Client: The target is an acyl carrier protein from Eubacteriales: MIFEKIRDCIMSRTNLSESVVTMQASLRDDLCLDSFDLAELGIELEDVFAVTIPDEDLIAFHTVSDIVTFMKNSTK
The starting design is a 79-residue minibinder: SIARLMVGYRNAGTFDELDDVLDAVRDVIEAVRDEDAREDLFDALDRIREGVAAEPGVEDAKAALREGVSDVLTELILQ

This is the structural model for those sequences.
């Protein structure tokens, strides 16, 4: 459920298929998101999950799994 | 924060509002602790502001801002 919401957010912003957006996918290298894209995605995720993502955590995200882990810790 | 400057960018429709976004970016740069990195980022921001001001229309200026700010954010991550 958490992963699927994150995947859907990423797919809505890109033309990437579901098969490309995996847990191990690199946000920059595999999903081709630049820093502006990642910041914008962060805003959307805050709204979808009703959480605050500190800048320190946002810039530390390298893979989809990093985001999933953050959301699991934030939304108990 | 980075998220708040992005909201300002999205909503900006005038050169003055784009300038406000660049001021928000300056505030993010001011938090950089490494003095040399901070100075380099301020210099980069000055060049972005000049490039934005040189554009003939707001949409062109907004695109220039996005590209420059993306580079600044990438440099912040490398800190």
């Amino acid at each position: 459920m958490i992963f699927e919401k994150i995947r859907d957010c990423i797919m809505s912003r890109t033309n990437l298929s579901e098969s490309v957006v995996t847990m191990q996918a690199s946000l920059r290298d595999d999903l081709c998101l630049d820093s502006f894209d990642l910041a914008e995605l962060g805003i959307e995720l805050e709204d979808v999950f009703a959480v605050t993502i500190p800048d320190e955590d946002l810039i530390a995200f390298h893979t989809v799994s990093d985001i999933v882990t953050f959301m699991k810790n934030s939304t108990k | 924060s980075i998220a708040r400057l992005m909201v300002g960018y999205r909503n900006a429709g005038t050169f003055d509002e784009l300038d406000d976004v660049l001021d928000a970016v300056r505030d993010v740069i001011e938090a950089v602790r490494d003095e040399d990195a901070r100075e380099d980022l301020f210099d980069a921001l000055d060049r972005i502001r000049e490039g934005v001001a040189a554009e003939p229309g707001v949409e062109d200026a907004k695109a220039a801002l996005r590209e420059g700010v993306s580079d600044v954010l990438t440099e912040l991550i490398l800190q």
How does it sit?

Consultant: Every structure and binding outcome here is computed, with nothing measured at the bench. Binder helices 1 and 4 face the target, surrounding its F36 with M6, Y9, R66 and V69. Binder R66 also forms salt bridges with target D34 and D37, while binder S70 and T74 hydrogen-bond to target D34 and S35, respectively. Binder I2 meets target D55, and binder I77 rests against target I59.

Client: Binder L73 touches target S35. How would L73I change engagement?

Consultant: It weakens predicted engagement, leaving no reliable pose. Isoleucine branches closer to the backbone, which may fit this helical site less well.

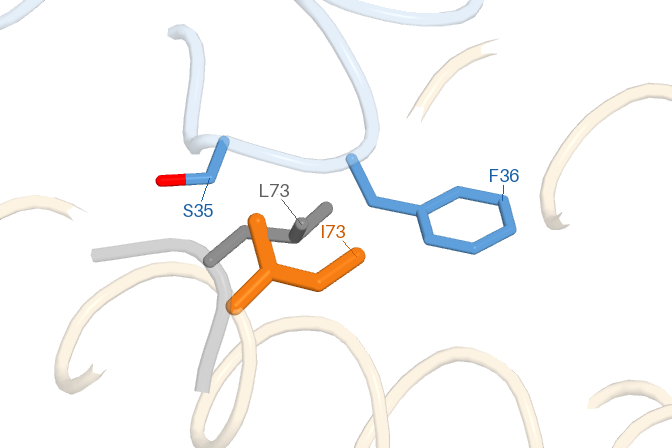
Binder L73I near target S35 and F36, with the old side chain gray, the new one orange and target residues blue. In every panel, a dashed line is a polar contact in that particular model; the discussion ignores those that don't recur across predictions.

Client: Binder T74 hydrogen-bonds to target S35. Would you expect T74I to help?

Consultant: No, it is expected to hinder engagement, and the placement becomes uncertain. Isoleucine lacks the hydroxyl for a bond this design may depend on.

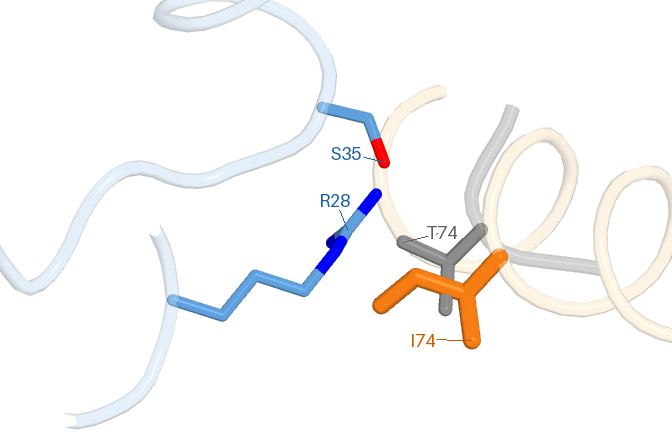
Binder T74I beside target R28 and S35.

Client: Binder Y9 and R66 flank target F36, and R66 pairs with target D34 and D37. Would a mutant with Y9A and R66S beat the starting design?

Consultant: Probably not; it is predicted to fall short, with no clear pose. Shorter side chains plausibly sacrifice both packing and charge pairing, though their effects can't be separated.

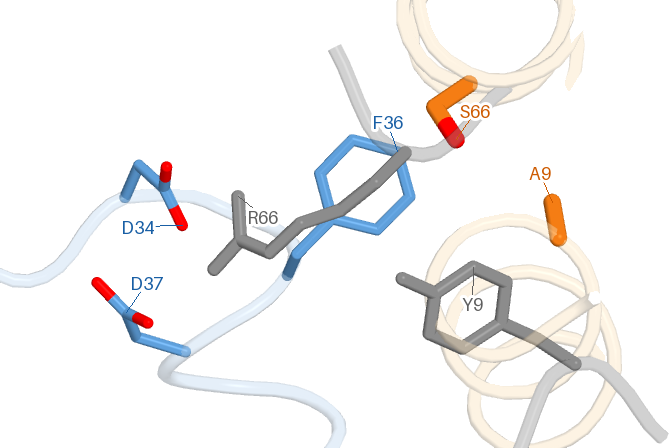
Binder Y9A and R66S with target D34, F36 and D37.

Client: On helix 4, S70 bonds to target D34, and L73 touches target S35. What would S70E with L73M do?

Consultant: They strengthen predicted engagement, making this the current lead. Binder E70 forms a salt bridge with target R28 and hydrogen-bonds to target S35, including its backbone, despite the nearby negative charge of target D34. Binder M73 reaches target S35 and I59, and binder I2 adds packing, while binder T74 loses its hydrogen bond. The glutamate's reach may explain the gain, but both replacements arrive together.

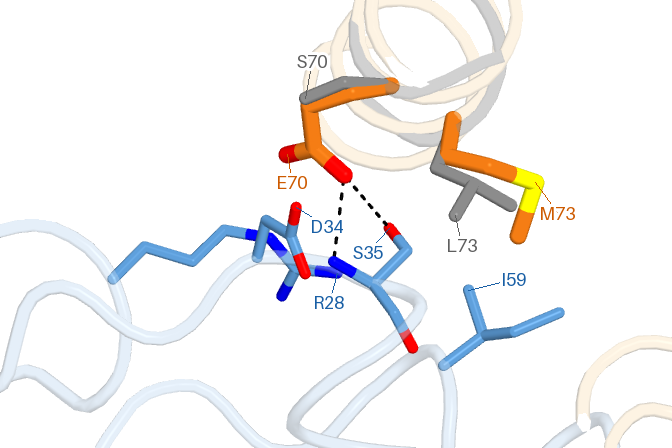
Binder S70E and L73M with target R28, D34, S35 and I59.

Client: On helix 1, A3 touches target I43, and Y9 leans on target F36. Should A3L with Y9R help?

Consultant: No, predicted binding is far worse, with no dependable pose. Leucine may crowd its site, or arginine may substitute poorly for an aromatic ring.

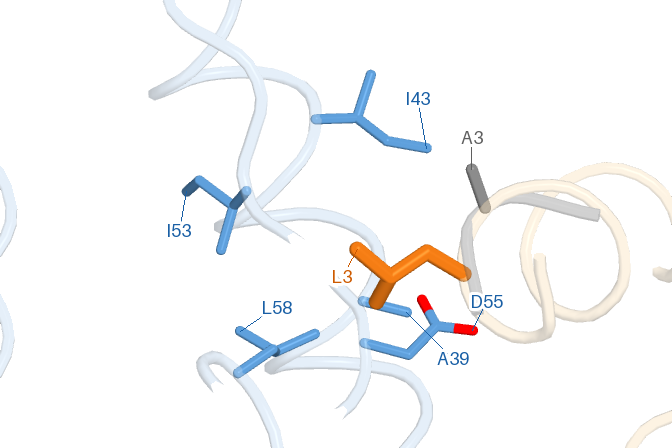
Binder A3L among target A39, I43, I53, D55 and L58.

Client: Binder R10 grazes target E40, and binder L65 now contacts target F36. If built, would R10N with L65F beat the current lead?

Consultant: Probably not; it falls short in the prediction, and its position is unresolved. Losing a positive charge near an acidic surface could hurt, as could a bulkier ring beside target F36.

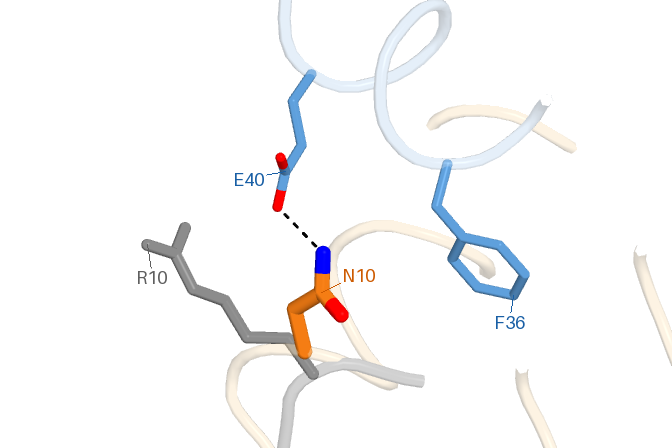
Binder R10N near target F36 and E40.

Client: Binder M6, on helix 1, lies against target F36, A39 and E40. How would M6F change engagement?

Consultant: It strengthens modelled engagement and is carried forward. Binder F6 nestles against target S35, F36 and A39, suggesting that a rigid aromatic ring suits this largely nonpolar patch. Binder R4 gains a salt bridge to target E46 and binder V7 meets target I43, although binder I2 loses some packing.

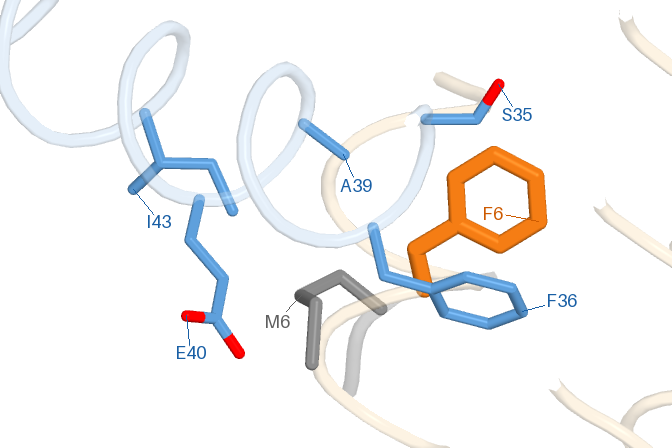
Binder M6F with target S35, F36, A39, E40 and I43.

Client: Binder I2 touches target D55 and bonds to it through the backbone, while binder R66 contacts target D34, F36 and D37. Would you expect I2H with R66I to help?

Consultant: No, they are expected to hinder engagement severely, and no trustworthy pose emerges. Losing the arginine's salt bridges is a likely cause, though the histidine may contribute.

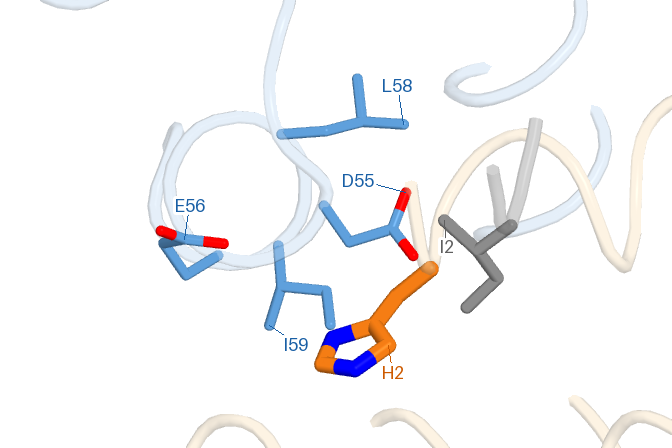
Binder I2H near target D55, E56, L58 and I59.

Client: Binder S1 brushes target D55, and binder F6 covers target S35, F36 and A39. Would S1N with F6N outdo the current lead?

Consultant: Probably not; it is predicted to fall far short, without a settled placement. Small, polar asparagine presumably can't replace the ring's packing, although S1N isn't isolated.

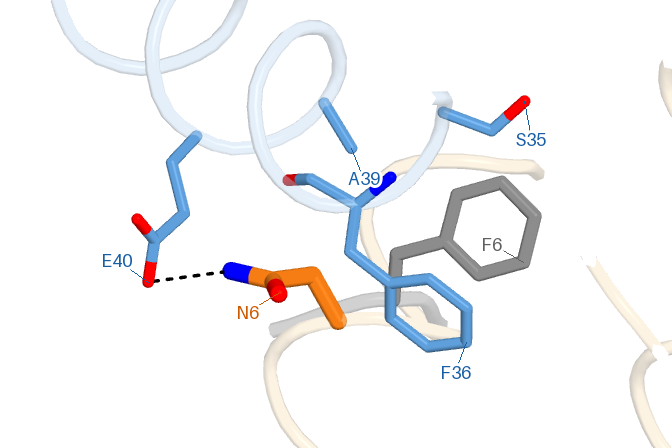
Binder F6N with target S35, F36, A39 and E40.

Client: Binder E70 pairs with target R28 and bonds to target S35, close to target D34. How would E70Q affect engagement?

Consultant: It greatly weakens predicted engagement, leaving the pose in doubt. Glutamine is similar in size but neutral, so attraction to target R28 seems to outweigh any repulsion from target D34.

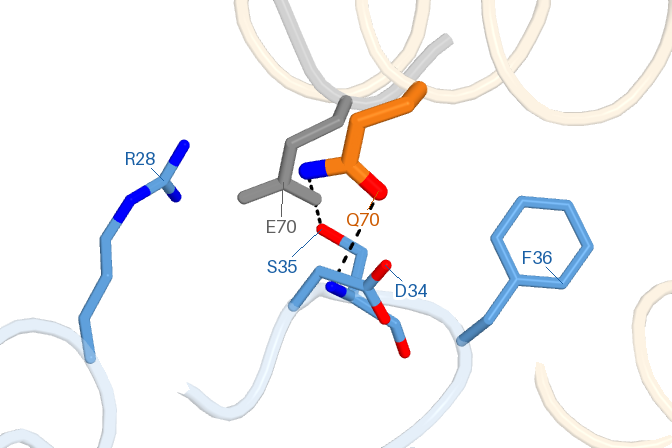
Binder E70Q with target R28, D34, S35 and F36.

Client: In the current lead, T74 has no lasting target contact. Would T74I help here?

Consultant: Yes, it is predicted to help, and it is kept. Binder I74 lightly brushes target S35 and I59. Binder A3 gains a backbone hydrogen bond to target D55, and binder R10 pairs with target D34, while binder R4 loses its salt bridge. This same replacement hurts the starting design, but with binder E70 now holding target S35, the hydroxyl is probably dispensable.

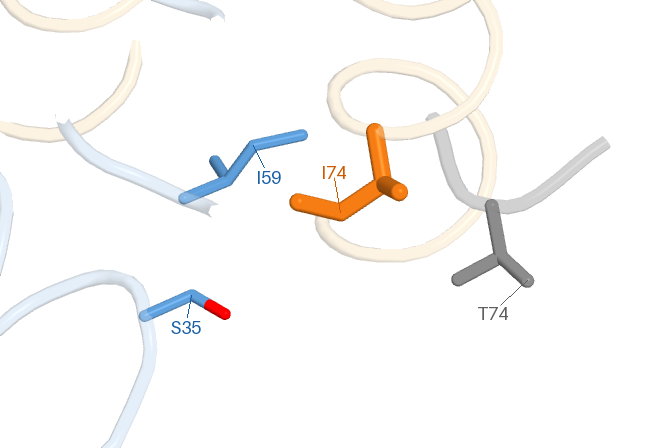
Binder T74I beside target S35 and I59.

Client: Binder Y9 meets target F36, and binder I77 lies along target D55, E56 and I59. Would Y9M with I77V beat the current lead?

Consultant: Probably not; computed binding is far poorer, and the arrangement is uncertain. Removing the ring and shortening the isoleucine may thin the packing on both helices.

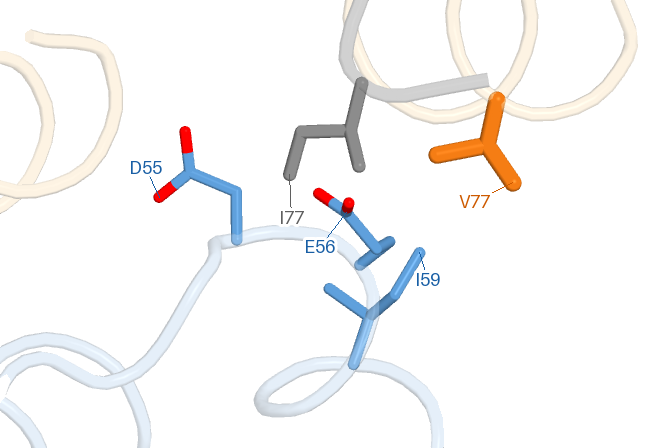
Binder I77V near target D55, E56 and I59.

Client: Neither E67 nor M73, on helix 4, now contacts the target consistently. What would E67A with M73L do?

Consultant: They strengthen predicted engagement, and both join the current lead. Binder A67 makes no persistent contact, and binder L73 just grazes target S35. The pose shifts: binder I2 meets target E56 and I59, binder L5 meets target F36, and the backbone bonds to target D55 disappear. Shedding negative charge may suit this acidic target, but neither replacement can take sole credit.

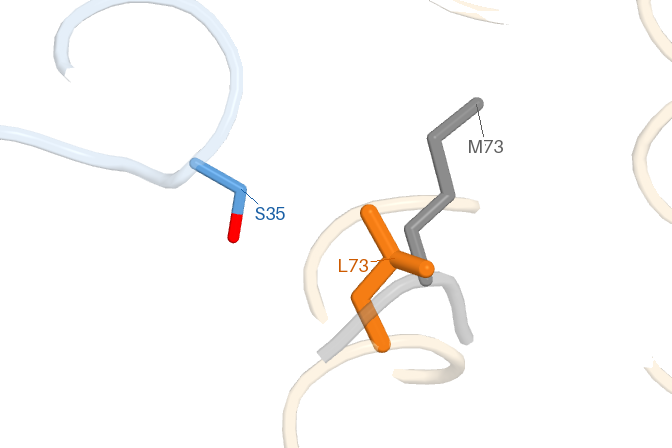
Binder M73L beside target S35.

Client: Binder T14, in a loop, and E50, on helix 3, have no regular target partners. Should T14S with E50R help?

Consultant: No, they are expected to hinder engagement badly. Neither new residue holds the target. Binder F6 moves its packing from target S35 toward E40 and I43, and binder L5 loses target F36, but the contacts don't explain so large a drop.

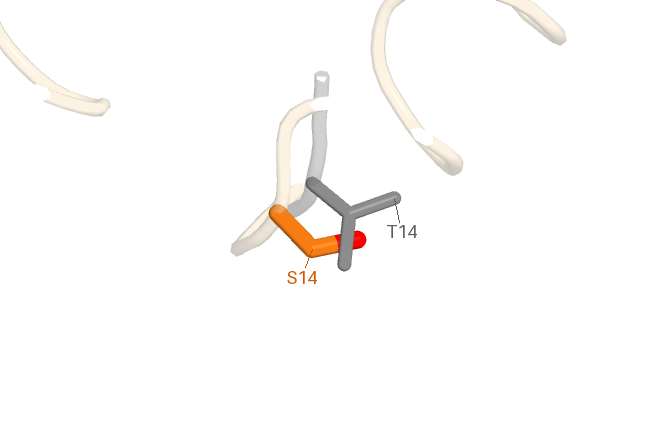
Binder T14S, with no target residue close enough to draw.

Client: Binder G57 is another loop residue without stable target contact. Would G57S beat the current lead?

Consultant: Probably not; it is predicted to fall far short. The serine gains no contact, while binder F6 loses target D55 and binder R10 loses a salt bridge to target E40. The loop may need glycine's backbone freedom, though that is conjecture.

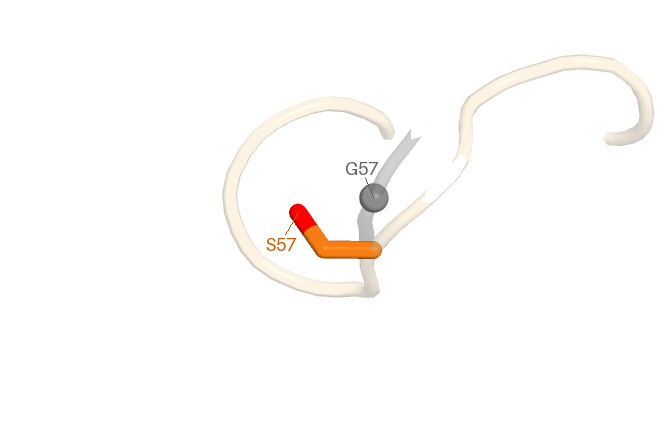
Binder G57S, with no target residue in drawing range.

Client: Binder T14 and the binder's E39, on helix 3, both lack sustained target contact. How would T14S with E39R change engagement?

Consultant: They sharply weaken modelled engagement, leaving no credible pose. Both mutants containing T14S fare badly, but it never appears alone, and the contacts offer no explanation.

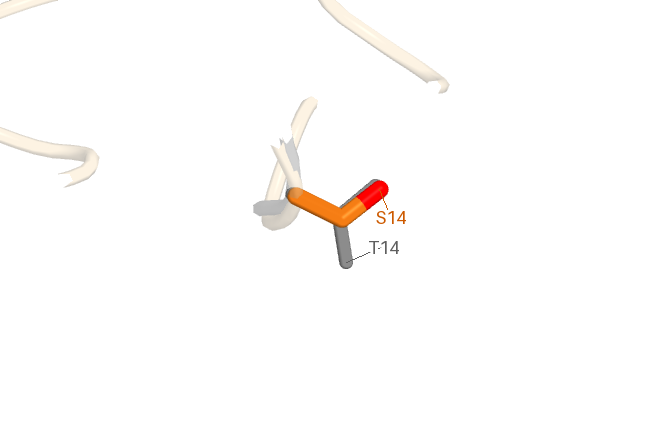
Binder T14S, without any target residue near enough to show.

Client: Binder D20, on helix 2, and L76, on helix 4, also lack consistent target contacts. Would you expect D20G with L76I to help?

Consultant: No, predicted engagement seems about the same, so the current lead stays. Neither new residue engages the target, and binder I2 loses target I59. The pair appears tolerated, perhaps because neither position carries the interface.

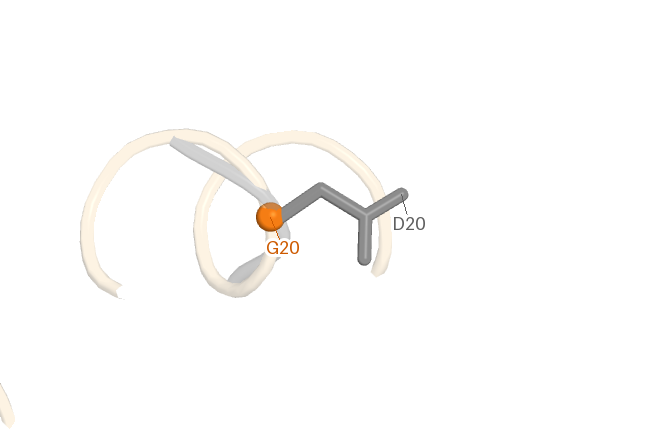
Binder D20G, with no target residue nearby to display.

Client: Binder F6 now touches target S35, F36, A39, D55 and I59. If built, would F6Q beat the current lead?

Consultant: Probably not; predicted binding falls far short. Binder Q6 touches target A39 and hydrogen-bonds to target E40, but neither it nor binder L5 contacts target F36. A new polar bond apparently can't repay the loss of broad aromatic packing.

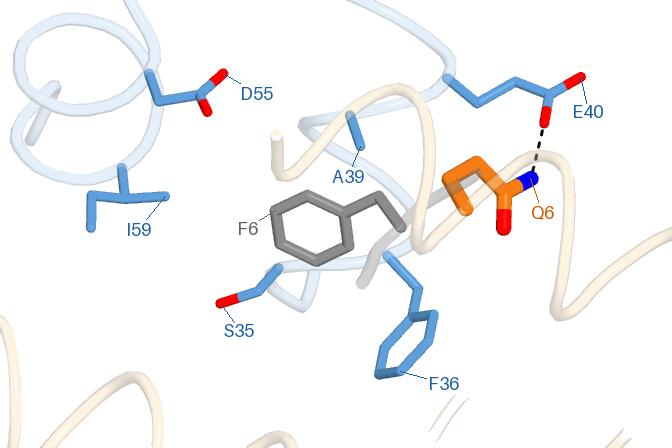
Binder F6Q with target S35, F36, A39, E40, D55 and I59.

Client: Which design comes out best overall?

Consultant: The one carrying M6F, E67A, S70E and T74I, with position 73 back to leucine. Its modelled interface is confident, and it is predicted to bind far better than the start. Its sequence is: SIARLFVGYRNAGTFDELDDVLDAVRDVIEAVRDEDAREDLFDALDRIREGVAAEPGVEDAKAALRAGVEDVLIELILQ

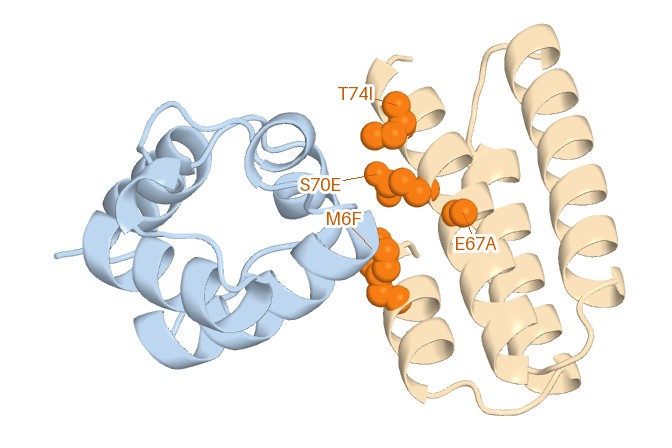
The whole final complex, with the target pale blue, the binder pale orange and side chains that differ from the start as orange spheres.

Client: What does this target want from a binder?

Consultant: The predictions favor a hydrophobic cradle around target F36, formed by binder L5, F6, Y9 and V69, with the clearest evidence for phenylalanine at position 6. Binder I2 and I77 add nonpolar packing against target I59. They also favor complementary charges: binder E70 for target R28 and, less cleanly isolated, binder R66 for target D34 and D37 and binder R10 for target E40. Isoleucine at binder position 74 is favored in a design where E70 already holds target S35.

They argue against polar side chains at binder position 6, neutralizing binder E70, or stripping the packing and salt bridges around target F36. They also favor keeping binder G57, even though it has no direct hold on the target.